Designing a nanobody against a bacterial YCII-related domain-containing protein

The target, a bacterial YCII-related domain-containing protein or possibly one domain of it, had this sequence: MILYSAYFKTVNKALDEEIRQAHLDYIYKLMDDGVIVAKGPFTDHSGGLIIYKASDFEEASGYVMQDPVCLHGSRTVEIKEWKSSLEV

The starting nanobody, numbered sequentially along its chain, was: EVQLVESGGGVVQPGGSLRLSCAASGSISNPLMMAWYRQAPGKQRELVALIDRGGNTKSADSVKGRFTISRVNAKDTVYLQMNSLRPEDTALYYCYMVLISRGELYQYWGQGTLVTVSS

A model of the two together, with the target as the first chain:
């Protein structure tokens, strides 16, 4: 199915830690709503990957860019439409 | 190339009002999101208000009931109506827009407009 990958890179670690709970609250709400289907930090601590279920790139970008880490600028993000073998 | 131009900043007494405006120049597409940020001296930049393509808005708790963000659907122009201004609203106010073009996301910042609230 078509999913959307958001590749996050942390660019301000102190700010990222300050807003961590707000980020987690946002992520868990989207998981509860069925929007986020997978998430996790990279093991090198450089950032993380989140996978979104959305109707198009525009809807996915709306979810991504309203994350506190994007709103406050603690991370940068790259979003890609992903033709996945996953069915969720 | 998109450039954002803010206007409407100035000096105002406490309790006064200002209206900030921001227009995109160059080749533009309907922005996914438009927002106002502010930064006071010695403080981190903070979101003031945002408006998405559907007209849904979000504002910081510190400005709720006093500031209103709006957009002109026929143009890529965003406004911030600031009422009941307080000294703590003194800051450099930045316009911000997020665009999507050919499946890629682009972010643009204005240079900022200064708002000073003082007696």
């Amino acid at each position: 199915m078509i999913l959307y990958s958001a590749y996050f890179k942390t660019v301000n670690k102190a700010l990222d830690e300050e807003i961590r709970q707000a980020h987690l609250d946002y992520i868990y709400k989207l998981m509860d709503d069925g929007v986020i289907v997978a998430k996790g930090p990279f093991t090198d601590h450089s950032g993380g990957l989140i996978i979104y279920k959305a109707s198009d790139f525009e809807e996915a970008s709306g979810y991504v860019m309203q994350d506190p880490v994007c709103l406050h600028g603690s991370r940068t993000v790259e979003i890609k439409e992903w033709k996945s073998s996953l069915e969720v | 190339e998109v450039q954002l131009v803010e206007s409407g900043g100035g000096v105002v007494q406490p309790g006064g009002s200002l209206r900030l405006s921001c227009a995109a120049s160059g080749s533009i597409s309907n922005p996914l999101m438009m927002a106002w940020y502010r930064q006071a001296p010695g403080k981190q930049r903070e979101l003031v208000a945002l408006i998405d393509r559907g007209g849904n808005t979000k504002s910081a708790d510190s400005v709720k009931g006093r500031f209103t963000i709006s957009r002109v659907n026929a143009k890529d122009t965003v406004y911030l109506q600031m009422n009941s201004l307080r000294p703590e609203d003194t800051a450099l106010y930045y316009c911000y827009m997020v665009l999507i073009s050919r499946g890629e996301l682009y972010q643009y910042w204005g240079q900022g407009t200064l708002v000073t609230v003082s007696s």

Every structure and binding outcome here was computed, and none was measured.

When we introduced Asp52Asn into the binder's CDR2, what we saw was looser predicted binding. The mutation removed a negative charge while keeping nearly the same shape. Neither the start nor the mutant could be placed reliably on the target, so no contact explained the drop, and the start remained the running best.

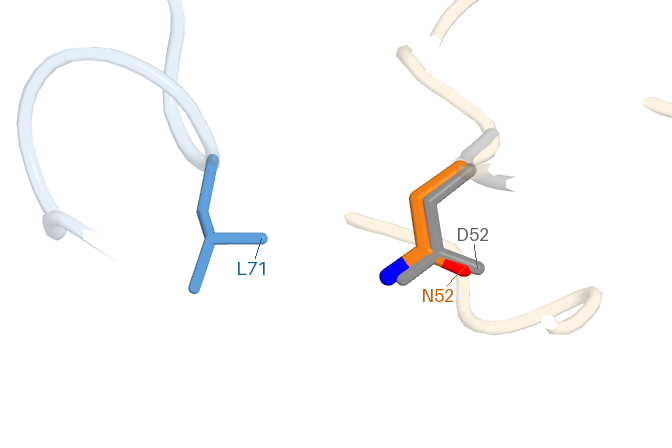
Asp52Asn is shown near target Leu71, with the old binder laid onto the new pose, the old side chain gray, the new one orange and the target's residues blue. The close-ups each come from a single predicted structure, whose polar contacts are dashed; the text follows the consensus of the predictions, so the two can differ.

Next came Gly103Pro in CDR3, and the computed verdict was an impaired binder. Proline restricts a backbone that glycine leaves flexible, but with both poses uncertain, we could not tell whether that mattered.

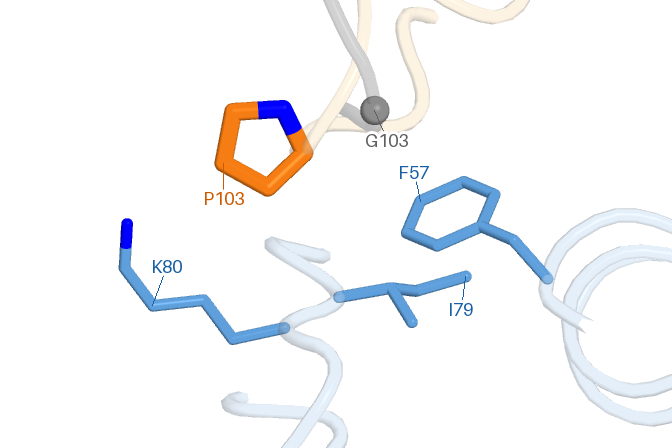
Gly103Pro is shown near target Phe57, Ile79 and Lys80, with the old binder laid onto the new pose.

With Ile100Lys, also in CDR3, the predicted grip on the target loosened. A branched hydrocarbon gave way to a long, positively charged side chain. Again there were no trustworthy contacts to compare.

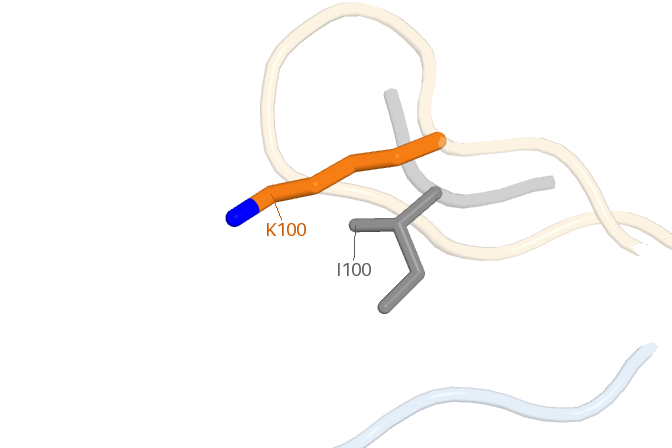
Ile100Lys is shown with the old binder laid onto the new pose and no target residue close enough to draw.

After Asp52Tyr, the modelled interface was plausibly less stable. A large aromatic ring in place of the small acid left the binder's position unresolved, so the cause stayed unknown.

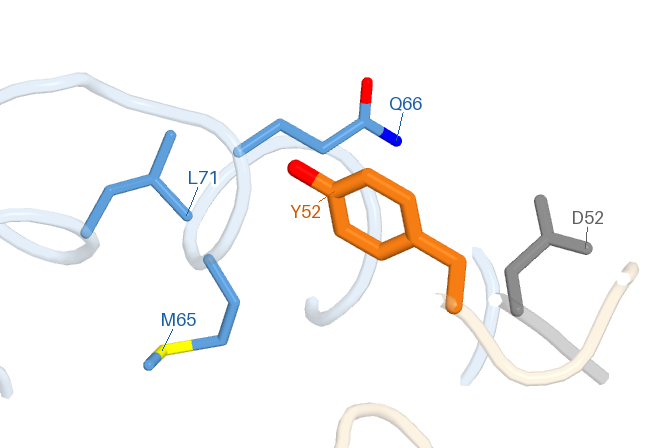
Asp52Tyr is shown with target Met65, Gln66 and Leu71.

Owing to Ile100His, the predicted complex weakened. This mutant carried a polar ring in place of the hydrocarbon and, like the start, had no dependable pose. We kept the starting sequence.

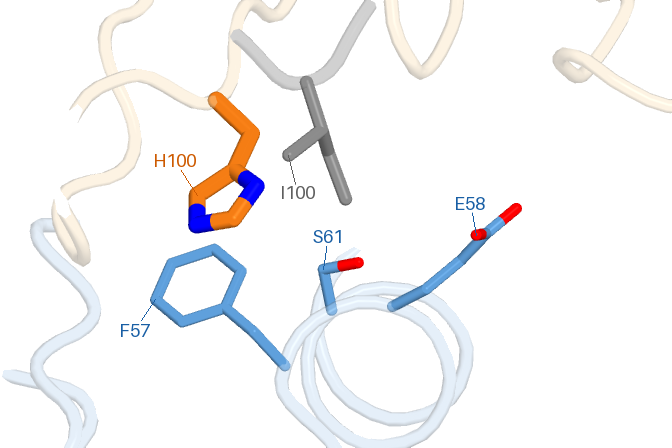
Ile100His is shown with target Phe57, Glu58 and Ser61.

When Arg53Lys was made in CDR2, the binder was predicted to bind better. Where arginine had offered no reliable contacts, we now had a credible complex, with Lys53 lying against Glu58 on a target helix and forming a salt bridge to it. Both residues are positive, so charge alone could not explain the gain. Perhaps lysine's shorter reach and smaller tip fitted better. This mutant became the running best.

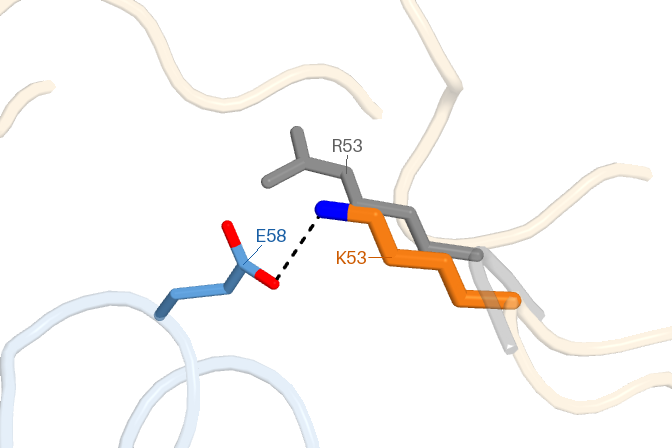
Arg53Lys is shown with target Glu58.

When we introduced Leu50Tyr in CDR2 together with Ile100Ser, what we saw was far looser predicted binding. In the running best, Leu50 rested against target Leu71, and Ile100 against target Phe57 and Glu58. The mutant had no reliable pose. Tyrosine may have crowded one patch, or small, polar serine may have left the other uncovered, but we could not separate the two.

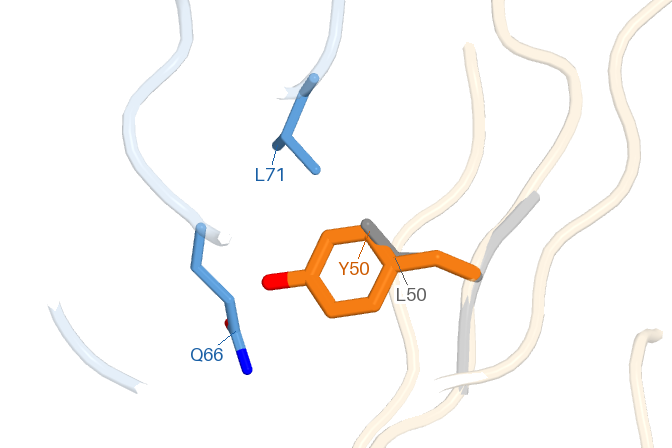
Leu50Tyr is shown near target Gln66 and Leu71, with the mutant laid onto the earlier design's pose.

For Tyr96Glu with Leu105Asn, both in CDR3, the computed verdict was a severely impaired binder. Tyr96 had grazed target Met65 and Leu105 had nestled against it, but now the binder's placement was uncertain. Methionine offers a greasy surface, and a charge and an amide were probably poor neighbours for it, though either mutation might have done most of the damage.

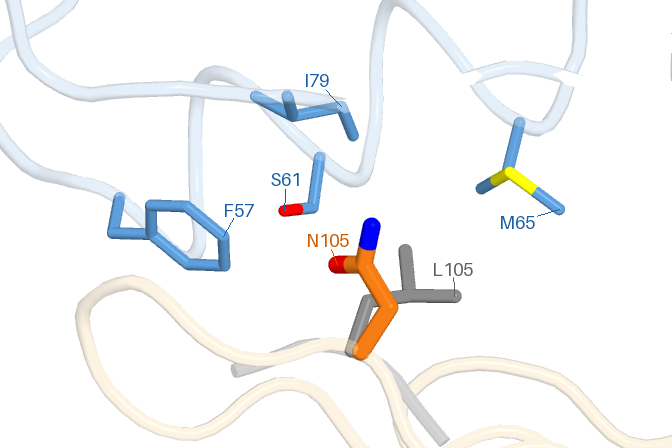
Leu105Asn is shown near target Phe57, Ser61, Met65 and Ile79, with the mutant laid onto the earlier design's pose.

We returned to Ile100His, now with Lys53 present, and the predicted grip loosened sharply. Isoleucine had covered target Phe57 and Glu58, whereas histidine left no convincing pose. Since this mutation came alone and histidine had fared poorly here before, we could infer that the site preferred an aliphatic side chain to a flat, polar ring.

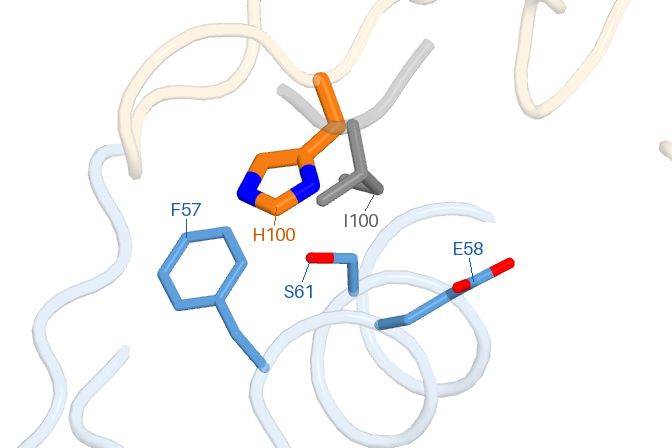
Ile100His is shown with target Phe57, Glu58 and Ser61.

After Asp52Asn combined with Glu104Tyr in CDR3, the modelled interface was plausibly much less stable. Asp52 had only brushed target Gln66, and Glu104 had only brushed target Phe57, yet the pose became unreliable. The pair removed two negative charges and added a bulky ring, but such faint contacts did not explain so large a loss.

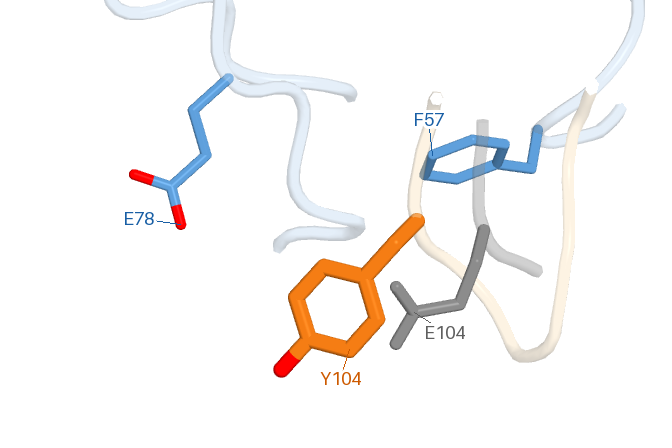
Glu104Tyr is shown with target Phe57 and Glu78.

Owing to Asp52Gly alone, the predicted complex weakened greatly. The glancing contact with target Gln66 gave way to an unresolved pose. That contact seemed too small to account for the result, so perhaps the side chain helped shape CDR2, which glycine would leave more flexible.

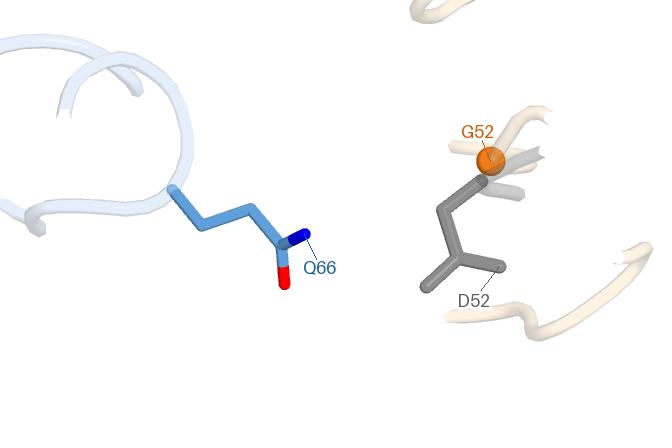
Asp52Gly is shown with target Gln66.

When Lys58Ser in CDR2 and Leu105Arg were made together, the binder was predicted to bind far worse. The binder's Lys58 had been just within reach of target Leu71, while Leu105 had sat against target Met65. The mutant could not be positioned with confidence. A charge beside methionine was a reasonable suspect, but the serine could have contributed too.

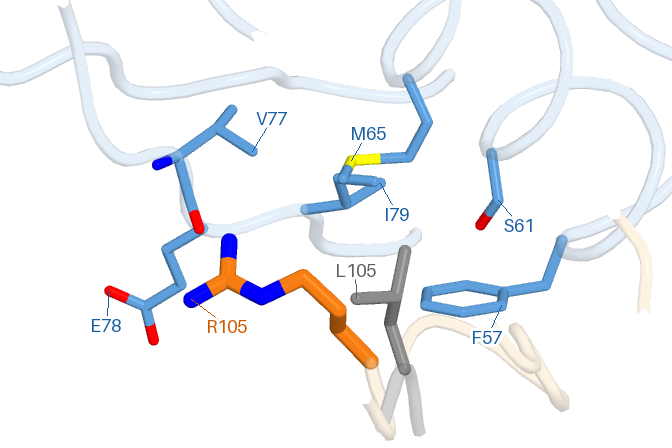
Leu105Arg is shown near target Phe57, Ser61, Met65, Val77, Glu78 and Ile79, with the mutant laid onto the earlier design's pose.

When we introduced Val98Leu in CDR3, what we saw was much looser predicted binding. Valine had fitted against target Met65, and with leucine no dependable pose remained. Both are hydrophobic, so this was probably a matter of shape: leucine is longer and branches farther from the backbone, and a snug site may have had no room for it.

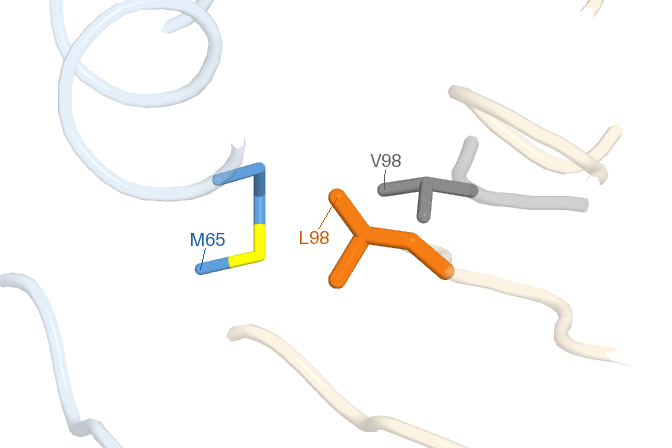
Val98Leu is shown with target Met65.

Then came Gly103Leu, and the computed verdict was a greatly improved binder. Glycine had scarcely reached target Phe57, whereas leucine lay against both that ring and Glu81 on a target strand. It probably buried surface that glycine had left open, including the hydrocarbon stem of the glutamate. Proline had not helped here in the starting design, perhaps because its ring folds back onto the backbone instead of reaching out. This mutant became the running best, carrying Lys53 and Leu103.

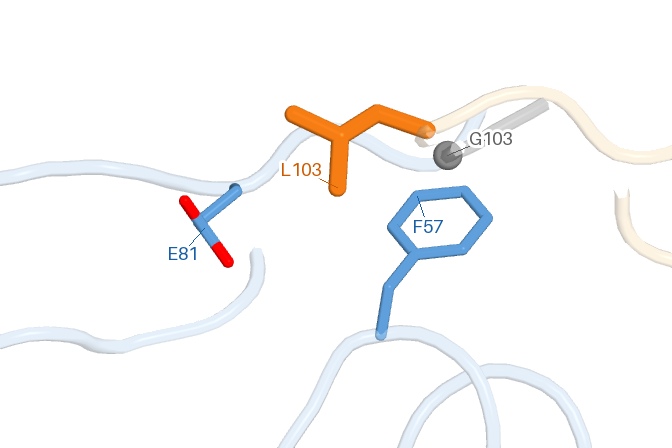
Gly103Leu is shown with target Phe57 and Glu81.

With Leu50Val and Ile100Val together, the predicted grip tightened. Val50 kept leucine's contact with target Leu71. Ile100 had by this stage been resting only on target Phe57, and Val100 met both Phe57 and Glu58. In the binder's framework, Leu47 shifted from target Leu71 to His72. Slightly smaller hydrophobic side chains may have let the surfaces settle together, though neither mutation could claim the credit alone. Both were carried into the new running best.

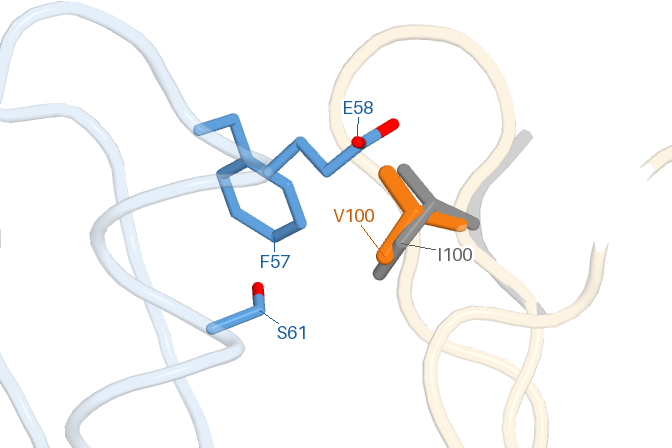
Ile100Val is shown with target Phe57, Glu58 and Ser61.

After Asp52Glu, the modelled interface was plausibly as stable as before. Aspartate had only skimmed target Gln66, while the longer glutamate lay against it and made a hydrogen bond. A bond like this may gain little, because both partners could otherwise bond to water. The running best kept Asp52.

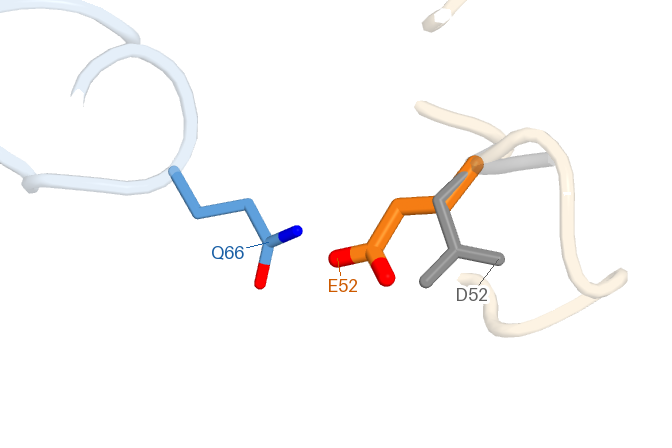
Asp52Glu is shown with target Gln66.

Owing to Leu105His, the predicted complex weakened. Histidine kept leucine's contact with target Met65 and also reached target Val77 and Ile79. Elsewhere, the binder's Leu47 gained contact with target Leu71, and its Gln107 with Met65. However, the binder's Gln44 lost its hydrogen bond to target Asn12, and Val50 came away from Leu71. A polar ring among greasy residues may have shifted the whole binder, so touching more of the target locally was no advantage. Leu105 stayed.

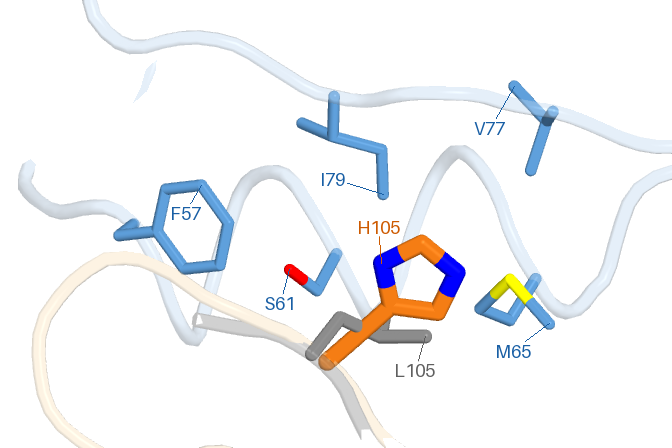
Leu105His is shown with target Phe57, Ser61, Met65, Val77 and Ile79.

When Leu32Tyr in CDR1 and Val100Ala were made together, the binder was predicted to bind far worse. Leu32 had lain against target Ser61 and Gly62, and Val100 against Phe57 and Glu58, but the mutant had no trustworthy placement. Those small target residues let a partner approach the helix closely, so tyrosine may have been too bulky. Alanine may equally have been too short to cover Phe57.

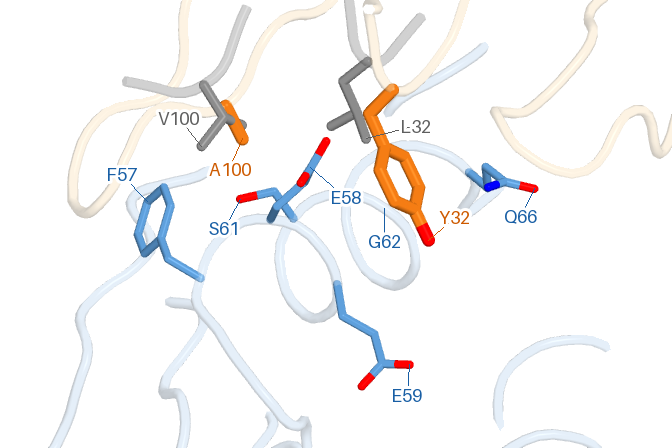
Leu32Tyr and Val100Ala are shown with target Phe57, Glu58, Glu59, Ser61, Gly62 and Gln66.

When we introduced Asp52Thr, what we saw was steady predicted binding. Threonine made fuller contact with target Gln66 than aspartate had, to no clear benefit. A negative charge was apparently dispensable here, at least in this background, so charge loss alone was an unlikely explanation for the earlier results at this position. The running best was unchanged.

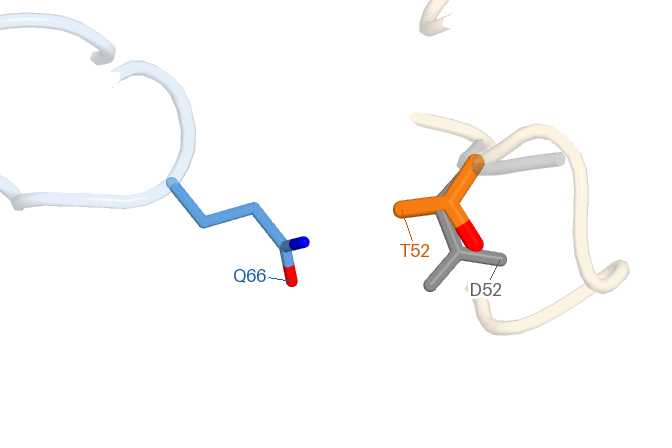
Asp52Thr is shown with target Gln66.

The best design overall carried Leu50Val, Arg53Lys, Ile100Val and Gly103Leu. It had a confidently modelled interface and was predicted to bind far better than the start. Its sequence was: EVQLVESGGGVVQPGGSLRLSCAASGSISNPLMMAWYRQAPGKQRELVAVIDKGGNTKSADSVKGRFTISRVNAKDTVYLQMNSLRPEDTALYYCYMVLVSRLELYQYWGQGTLVTVSS

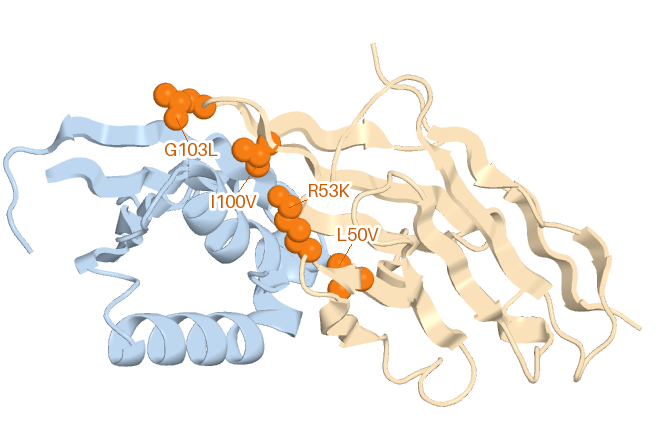
The whole final complex is shown with the target pale blue, the binder pale orange and the side chains that differ from the start as orange spheres.

So what did this target want? The predictions favored closely fitted hydrophobic side chains along its helical surface. Target Met65 was met by the binder's Met33, Val98 and Leu105, and target Phe57 by Val100 and Leu103, with Leu103 also reaching Glu81. The binder's Leu32 covered Ser61 and Gly62. Around target Leu71 sat Met33, Val50 and the framework's Tyr37, which also hydrogen-bonded to the Leu71 backbone, while Leu47 rested on His72. The other polar links were the binder's Lys53 to target Glu58, where lysine was favored over arginine, and its Gln44 to target Asn12.

The predictions argued against lengthening the binder's Val98, against lysine or histidine at 100, histidine at 105, and proline or glycine at 103. Tyrosine at 32 or 50, serine or alanine at 100, and asparagine or arginine at 105 were also suspect, although each was tried only in a pair. Position 52 accepted aspartate, glutamate or threonine about equally, while glycine, asparagine and tyrosine fared worse in earlier backgrounds. Above all, the predictions favored aliphatic side chains of the right size around target Phe57, Met65 and Leu71, with a lysine beside Glu58.